Shaping a nanobody against a bacterial PPC domain-containing protein

The target, a PPC domain-containing protein or one domain of it, has this sequence: MYKKTKEGIIIGRIGYGEDLLTALLQVAKKENITLAKVEAIGALQRATIFYYHQDIKKYESVRFHEPMEIISLLGNISIKDGEPMVHAHVSLGNSKGELFGGHLASESIVFACEFMIFPLSGVSLERRLDDKTGLFLWDIK

The starting binder, a nanobody, has this one: QVQLVESGGGLVQVGGSLRLSCVVSGSDSSLPIMGWYRQAPGKRREMVADITSDGITKYAGSVKGRFTISRDNAKKTSYLQMNNVKPEDTGVYYCRLLLPDYYWGQGTQVTVSS

This is the structural model for those sequences.
Amino acid sequence: MYKKTKEGIIIGRIGYGEDLLTALLQVAKKENITLAKVEAIGALQRATIFYYHQDIKKYESVRFHEPMEIISLLGNISIKDGEPMVHAHVSLGNSKGELFGGHLASESIVFACEFMIFPLSGVSLERRLDDKTGLFLWDIK
Amino acid sequence: QVQLVESGGGLVQVGGSLRLSCVVSGSDSSLPIMGWYRQAPGKRREMVADITSDGITKYAGSVKGRFTISRDNAKKTSYLQMNNVKPEDTGVYYCRLLLPDYYWGQGTQVTVSS
């Protein structure tokens, strides 16, 4: 559930039990977002993040089967292959205040989450495969 | 490279049933959430169903009670069982996979006729 400000900023909540990544993507699709900054705070019932092993160019998943605080979610929304993509990283805190971080993955299930999306205009960006990193990055020319 | 291949589309009569399959190849790792989306002519892609790796499902309100998503993790396959289909179910059905990159299949046409 979300509202738009007069400036076009989207503010809202992700529902209890929803997948955080999927829910943000659904907002982006509904609002026809092609470029934006995204941020959020809250808590997850369970979390999945990725770490990119640069030497072998592969992601490894890390799962937390316990409640986690969302200390920060920072990311962007841009177009990949004609569809919006949410690229976000998170910092997560456990019950002892230990911090873990990585690339937000699906199967990160919300307990409570408040988000803001800041659409940007005047620039068009797409993601292209970058051979040096093996990642789909903004094609800035 | 990761590929998603849908199958099982076709012509189906109103009130009938159809089963769609999506096979994922080119990934070594266990797959996270898998989904089915659809697109009617002139409309945007819409979510139909999602299923987590441990079997938790979510459905669009328009298909709840009529469609069932399932998955076979060993075969890296998801299924969409479509029952009691309606004319508004006509469209191209895409499977979707959210790894760090976003992957879509090429789609399979479902056409509901009276």

The target site combines a helical patch around Leu21 and Leu25, strands bearing Phe50, Tyr59 and Met85, and a loop running from Ala105 to Glu107, with charged residues such as Arg46, Lys58 and Arg63 nearby. All structures and binding effects here are computed, not measured. Numbering is sequential along each chain, with no antibody scheme. Every mutation is in the binder, and each mutant is compared with the parent sequence, the best design so far.

In CDR2, Asp54 forms a salt bridge with target Arg46 but also lies near the like-charged target Glu107. Could changing aspartate 54 to threonine cost the binder some of its grip? Yes, the predicted grip loosens, and no reliable pose emerges. The salt bridge probably matters more than the repulsion.

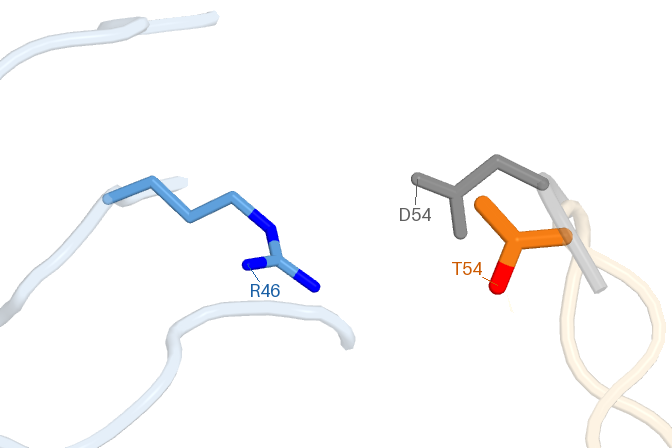
Aspartate 54 to threonine beside target Arg46, with the old side chain gray, the new one orange and target residues blue. The close-ups each come from a single predicted structure, whose polar contacts are dashed; the text goes by what most predictions agree on, which may be fewer bonds.

Neighboring Ser53 hydrogen-bonds to target Glu107, with backbone involvement. Suppose someone mutates serine 53 to tyrosine: is that an upgrade? No, it is a large predicted downgrade, leaving the pose uncertain. A bulky ring may not fit where a small hydroxyl does.

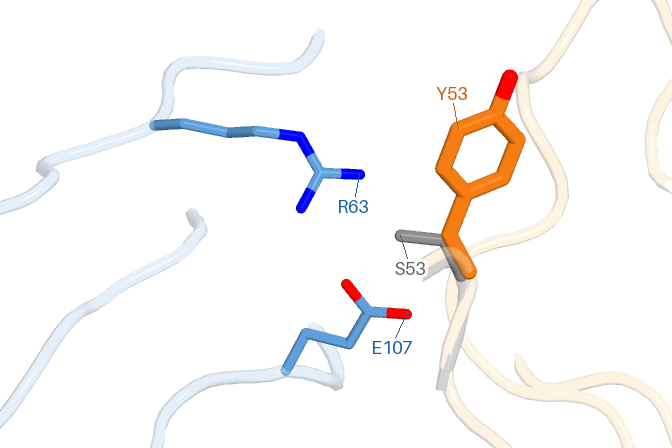
Serine 53 to tyrosine, laid onto the parent's pose, with target Arg63 and Glu107.

Tyr102 in CDR3 rests against target Leu25 and Met85 and forms backbone-mediated hydrogen bonds with target Lys80 and Val86. Does binding survive tyrosine 102 to leucine intact? No, it weakens in the prediction, with no dependable pose. Leucine stays hydrophobic but lacks the ring and hydroxyl that seem to suit this partly polar patch.

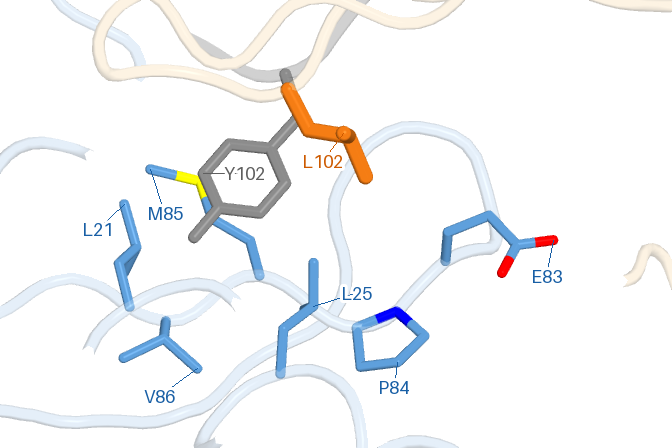
Tyrosine 102 to leucine with target Leu21, Leu25, Glu83, Pro84, Met85 and Val86.

Pro32 in CDR1 grazes target Ser106 and Glu107, the residue Ser53 holds, while Tyr102 lies against target Leu25. True or false: combining proline 32 to lysine, serine 53 to methionine and tyrosine 102 to aspartate strengthens binding? False; predicted binding gets much weaker and the pose is unresolved. Charge beside hydrophobic residues may hurt, though no single mutation can be blamed.

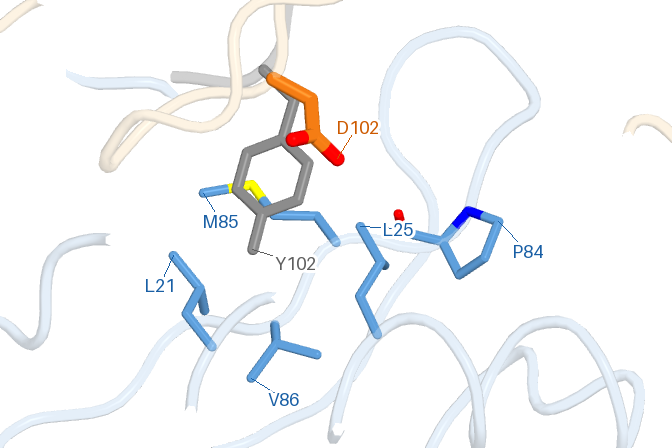
Tyrosine 102 to aspartate, laid onto the parent's pose, with target Leu21, Leu25, Pro84, Met85 and Val86.

Asp28 in CDR1 makes a salt bridge to target Lys58. Could aspartate 28 to histidine loosen the binder's hold? Yes, the modelled hold loosens, without a trustworthy pose. Histidine, usually neutral, presumably cannot replace the negative charge.

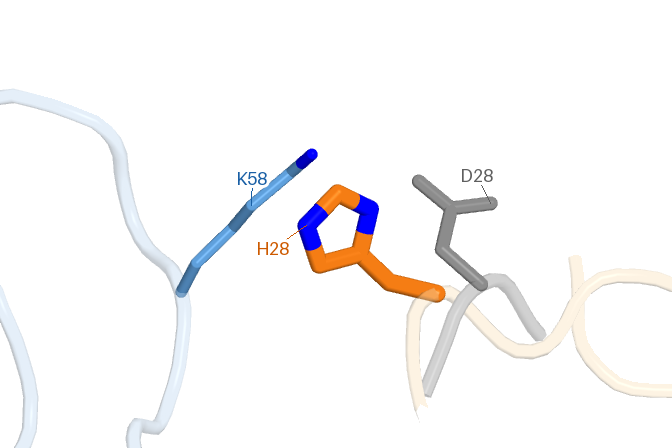
Aspartate 28 to histidine, laid onto the parent's pose, with target Lys58.

Leu98 in CDR3 lightly contacts target Leu21, Thr22, Leu25 and Ser106, and Ser53 and Tyr102 keep their original partners. Suppose we make serine 53 to alanine, leucine 98 to lysine and tyrosine 102 to aspartate: is that an upgrade? No, the computed downgrade is large, and the binder has no clear placement. Losing a hydroxyl and putting charges by the target's leucines could both contribute.

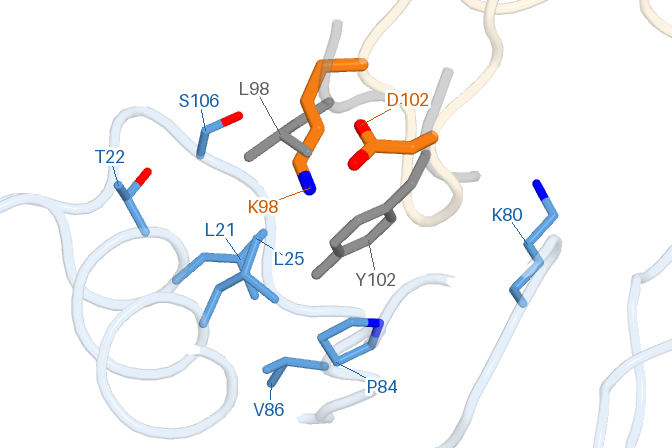
Tyrosine 102 to aspartate and leucine 98 to lysine with target Leu21, Thr22, Leu25, Lys80, Pro84, Val86 and Ser106.

Does binding survive leucine 98 to threonine alone, given that leucine's light touch on the target helix? No, it is predicted to weaken, and the pose is in doubt. Even loose hydrophobic cover may be worth more than a shorter, polar side chain offers.

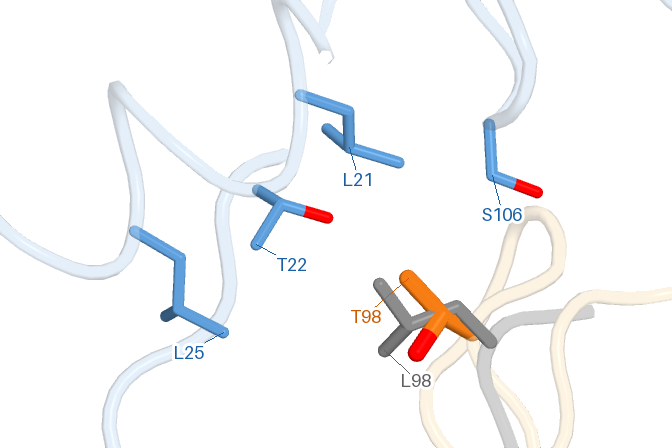
Leucine 98 to threonine with target Leu21, Thr22, Leu25 and Ser106.

Ile33 in CDR1 leans on target Ser106 and, like Ser53, hydrogen-bonds to target Glu107; Tyr102 covers target Met85. True or false: isoleucine 33 to aspartate, serine 53 to arginine and tyrosine 102 to phenylalanine together strengthen binding? False; modelled binding falls steeply, with no settled pose. An acid near target Glu107 and a bulky residue at 53 are suspects, but the effects cannot be separated.

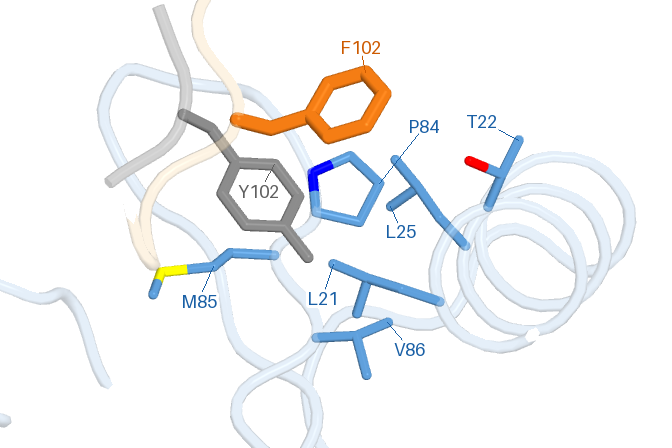
Tyrosine 102 to phenylalanine with target Leu21, Thr22, Leu25, Pro84, Met85 and Val86.

Ile56 in CDR2 brushes target Arg46, Arg96 in CDR3 has no consistent partner, and Tyr102 sits on its usual patch. Could isoleucine 56 to phenylalanine, arginine 96 to glutamate and tyrosine 102 to histidine cost some grip? Yes, the expected grip loosens, and the pose is unreliable. Losing the tyrosine is a plausible cause, though not isolated here.

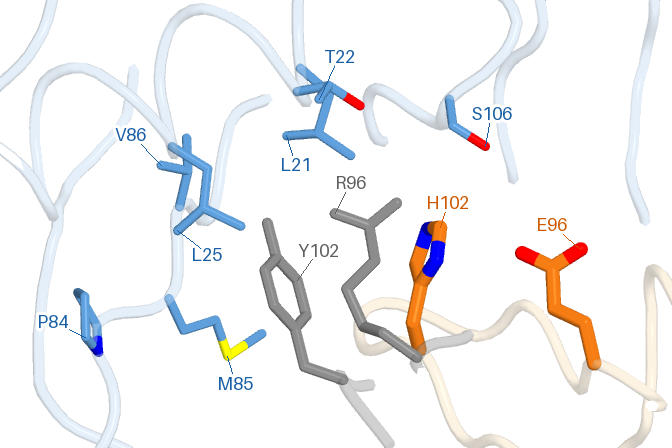
Tyrosine 102 to histidine and arginine 96 to glutamate with target Leu21, Thr22, Leu25, Pro84, Met85, Val86 and Ser106.

Binder Lys58 pairs with target Glu18, Asp101 in CDR3 touches target Phe136, and Arg96 remains unpartnered. Suppose a mutant carries lysine 58 to histidine, arginine 96 to histidine and aspartate 101 to phenylalanine: is it an upgrade? No, it is a predicted downgrade with no convincing pose. Giving up a salt bridge or adding bulk at 101 might be responsible.

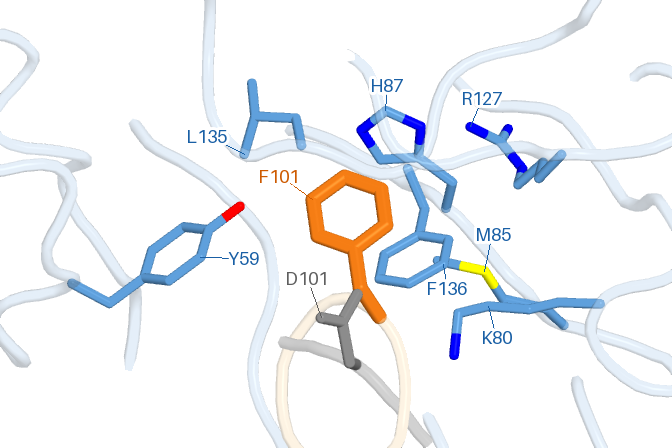
Aspartate 101 to phenylalanine with target Tyr59, Lys80, Met85, His87, Arg127, Leu135 and Phe136.

Pro100 in CDR3 nestles against target Phe50 and Tyr59. Does binding survive proline 100 to phenylalanine intact? Yes, predicted binding is about the same. The ring also reaches target His103 and Ala105, but losses elsewhere, including the salt bridge from binder Arg45 to target Glu83, may cancel the gain. The parent sequence stays.

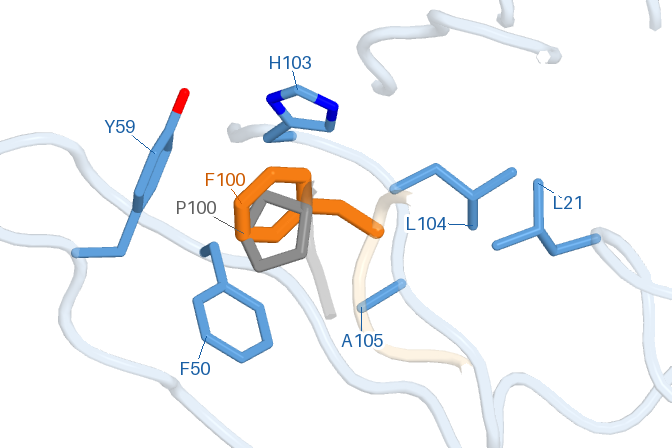
Proline 100 to phenylalanine with target Leu21, Phe50, Tyr59, His103, Leu104 and Ala105.

True or false: at that same aromatic patch, proline 100 to serine strengthens binding? False; computed binding is essentially unchanged, and the proline stays. Serine contacts target Phe50, His103 and Ala105 but not Tyr59, and the Arg45 bridge again disappears. The position seems tolerant of very different sizes.

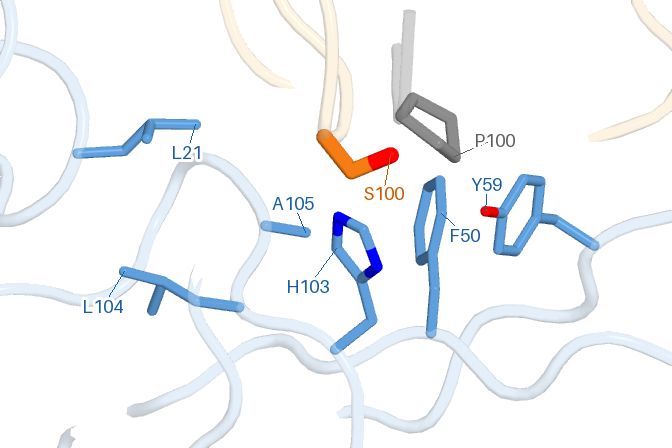
Proline 100 to serine with target Leu21, Phe50, Tyr59, His103, Leu104 and Ala105.

Leu99 in CDR3 only skims target Phe50. Could leucine 99 to isoleucine cost the binder some grip? No, the predicted grip tightens, and this mutant becomes the parent sequence. Isoleucine settles against Phe50, while binder Ile33 and Asp101 gain backbone hydrogen bonds with target Ser106 and Lys80, respectively. Branching nearer the backbone may steady the loop.

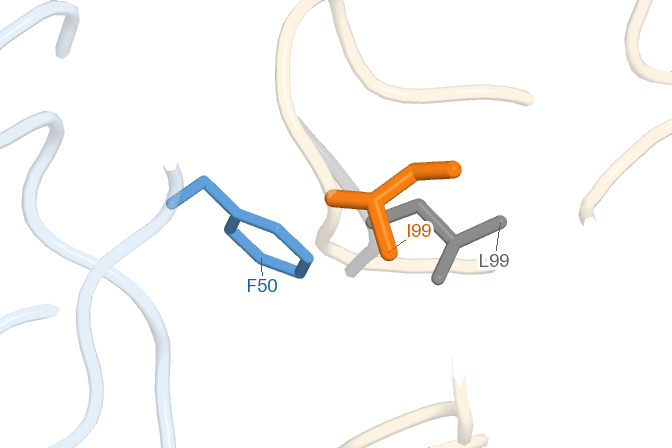
Leucine 99 to isoleucine with target Phe50.

Pro32 now makes slight contact with target Phe50, Ser106 and Glu107. Suppose someone changes proline 32 to leucine: is that an upgrade? No, it is a modelled downgrade. The pose shifts, leucine finds no steady partner, and binder Ile33 loses its bond to target Ser106. With these neighbors, proline may help hold CDR1 in place.

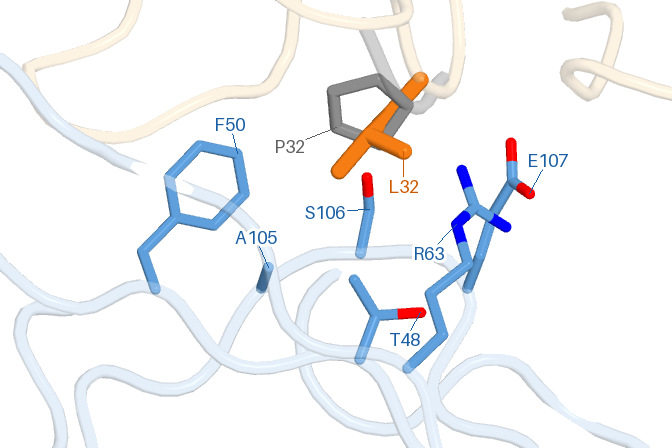
Proline 32 to leucine with target Thr48, Phe50, Arg63, Ala105, Ser106 and Glu107.

Ser30 in CDR1 has no regular contact with the target. Does binding survive serine 30 to alanine intact? Yes, it is predicted to stay much the same, and the parent is kept. Alanine finds no partner either, so the hydroxyl apparently adds little.

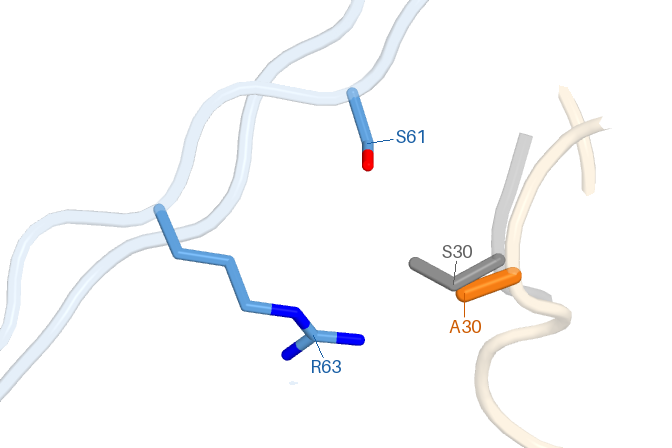
Serine 30 to alanine with target Ser61 and Arg63.

Asp101 currently touches target Phe136 and has its backbone hydrogen bond with target Lys80. True or false: aspartate 101 to tryptophan strengthens binding? False; predicted binding gets far weaker, and no credible pose remains. The large ring may crowd the site, and it removes a negative charge near Lys80.

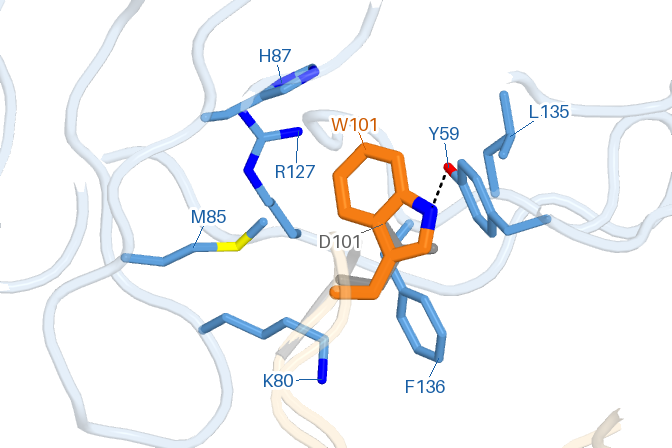
Aspartate 101 to tryptophan with target Tyr59, Lys80, Met85, His87, Arg127, Leu135 and Phe136.

Could serine 30 to aspartate, at that unengaged CDR1 position, loosen the grip? No, the computed grip tightens, making this the parent sequence. Aspartate hydrogen-bonds to target Ser61 and forms a salt bridge with target Arg63, likely supplying a charge complement that serine and alanine lack.

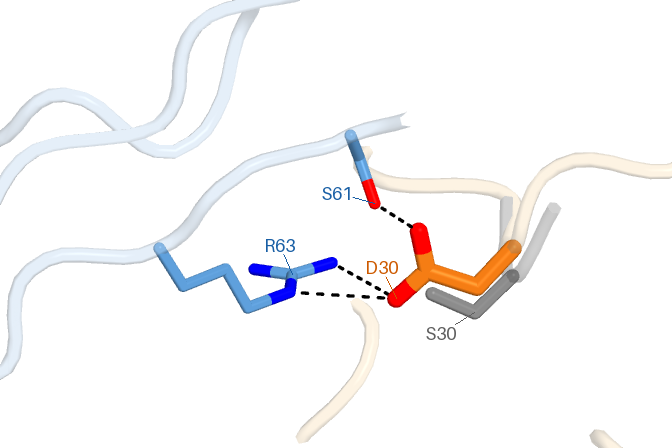
Serine 30 to aspartate with target Ser61 and Arg63.

Ser29 in CDR1 grazes target Tyr59, Pro32 now rests on target Phe50 and Glu107, and Pro100 meets both aromatic rings. Suppose we combine serine 29 to valine, proline 32 to leucine and proline 100 to isoleucine: is that an upgrade? Yes, a large predicted one, and all three are kept. Each new side chain contacts target Phe50; Val29 and Ile100 also meet Tyr59, and Ile100 reaches His103 and Ala105. A shared hydrophobic cluster seems to outweigh losses that include the Asp30 salt bridge. No mutation earns the credit alone, and Leu32, unfavorable earlier, may depend on its new neighbors.

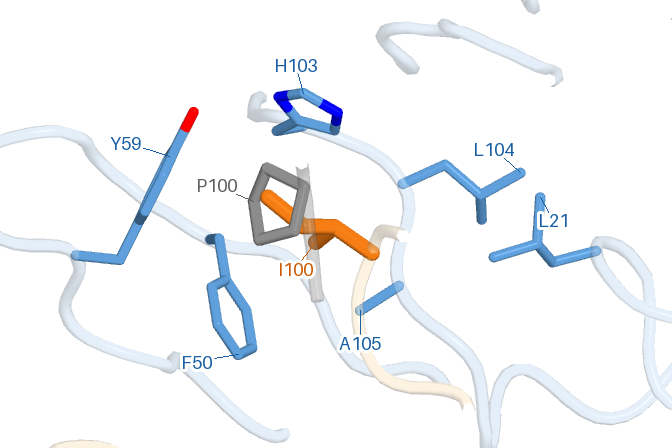
Proline 100 to isoleucine with target Leu21, Phe50, Tyr59, His103, Leu104 and Ala105.

This mutant is the best overall, with a confidently modelled interface and far better predicted binding than the start: QVQLVESGGGLVQVGGSLRLSCVVSGSDVDLLIMGWYRQAPGKRREMVADITSDGITKYAGSVKGRFTISRDNAKKTSYLQMNNVKPEDTGVYYCRLLIIDYYWGQGTQVTVSS

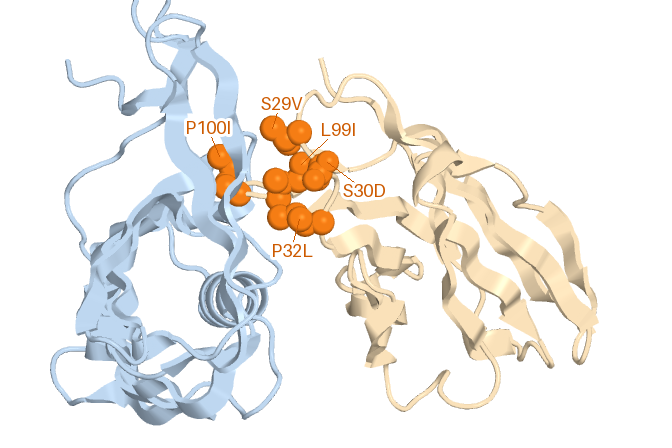
The final complex, with the target pale blue, the binder pale orange and side chains that differ from the start as orange spheres.

What does this target want from a binder? The predictions favor aliphatic side chains gathered around target Phe50 and Tyr59: isoleucine at binder position 99, and Val29, Leu32 and Ile100 as a set. They favor Leu98 and Tyr102 over the patch around target Leu25, with Ile33 and a small, hydrogen-bonding Ser53 at the target's Ser106 and Glu107. Aspartates at 28, 54 and 101 complement target Lys58, Arg46 and Lys80. Aspartate at 30 is also favored, although its salt bridge does not persist in the final model.

The predictions argue against bulky rings at 53 or 101, neutralizing 28 or 54, shortening Leu98 to a polar residue, replacing Tyr102, and introducing Leu32 on its own.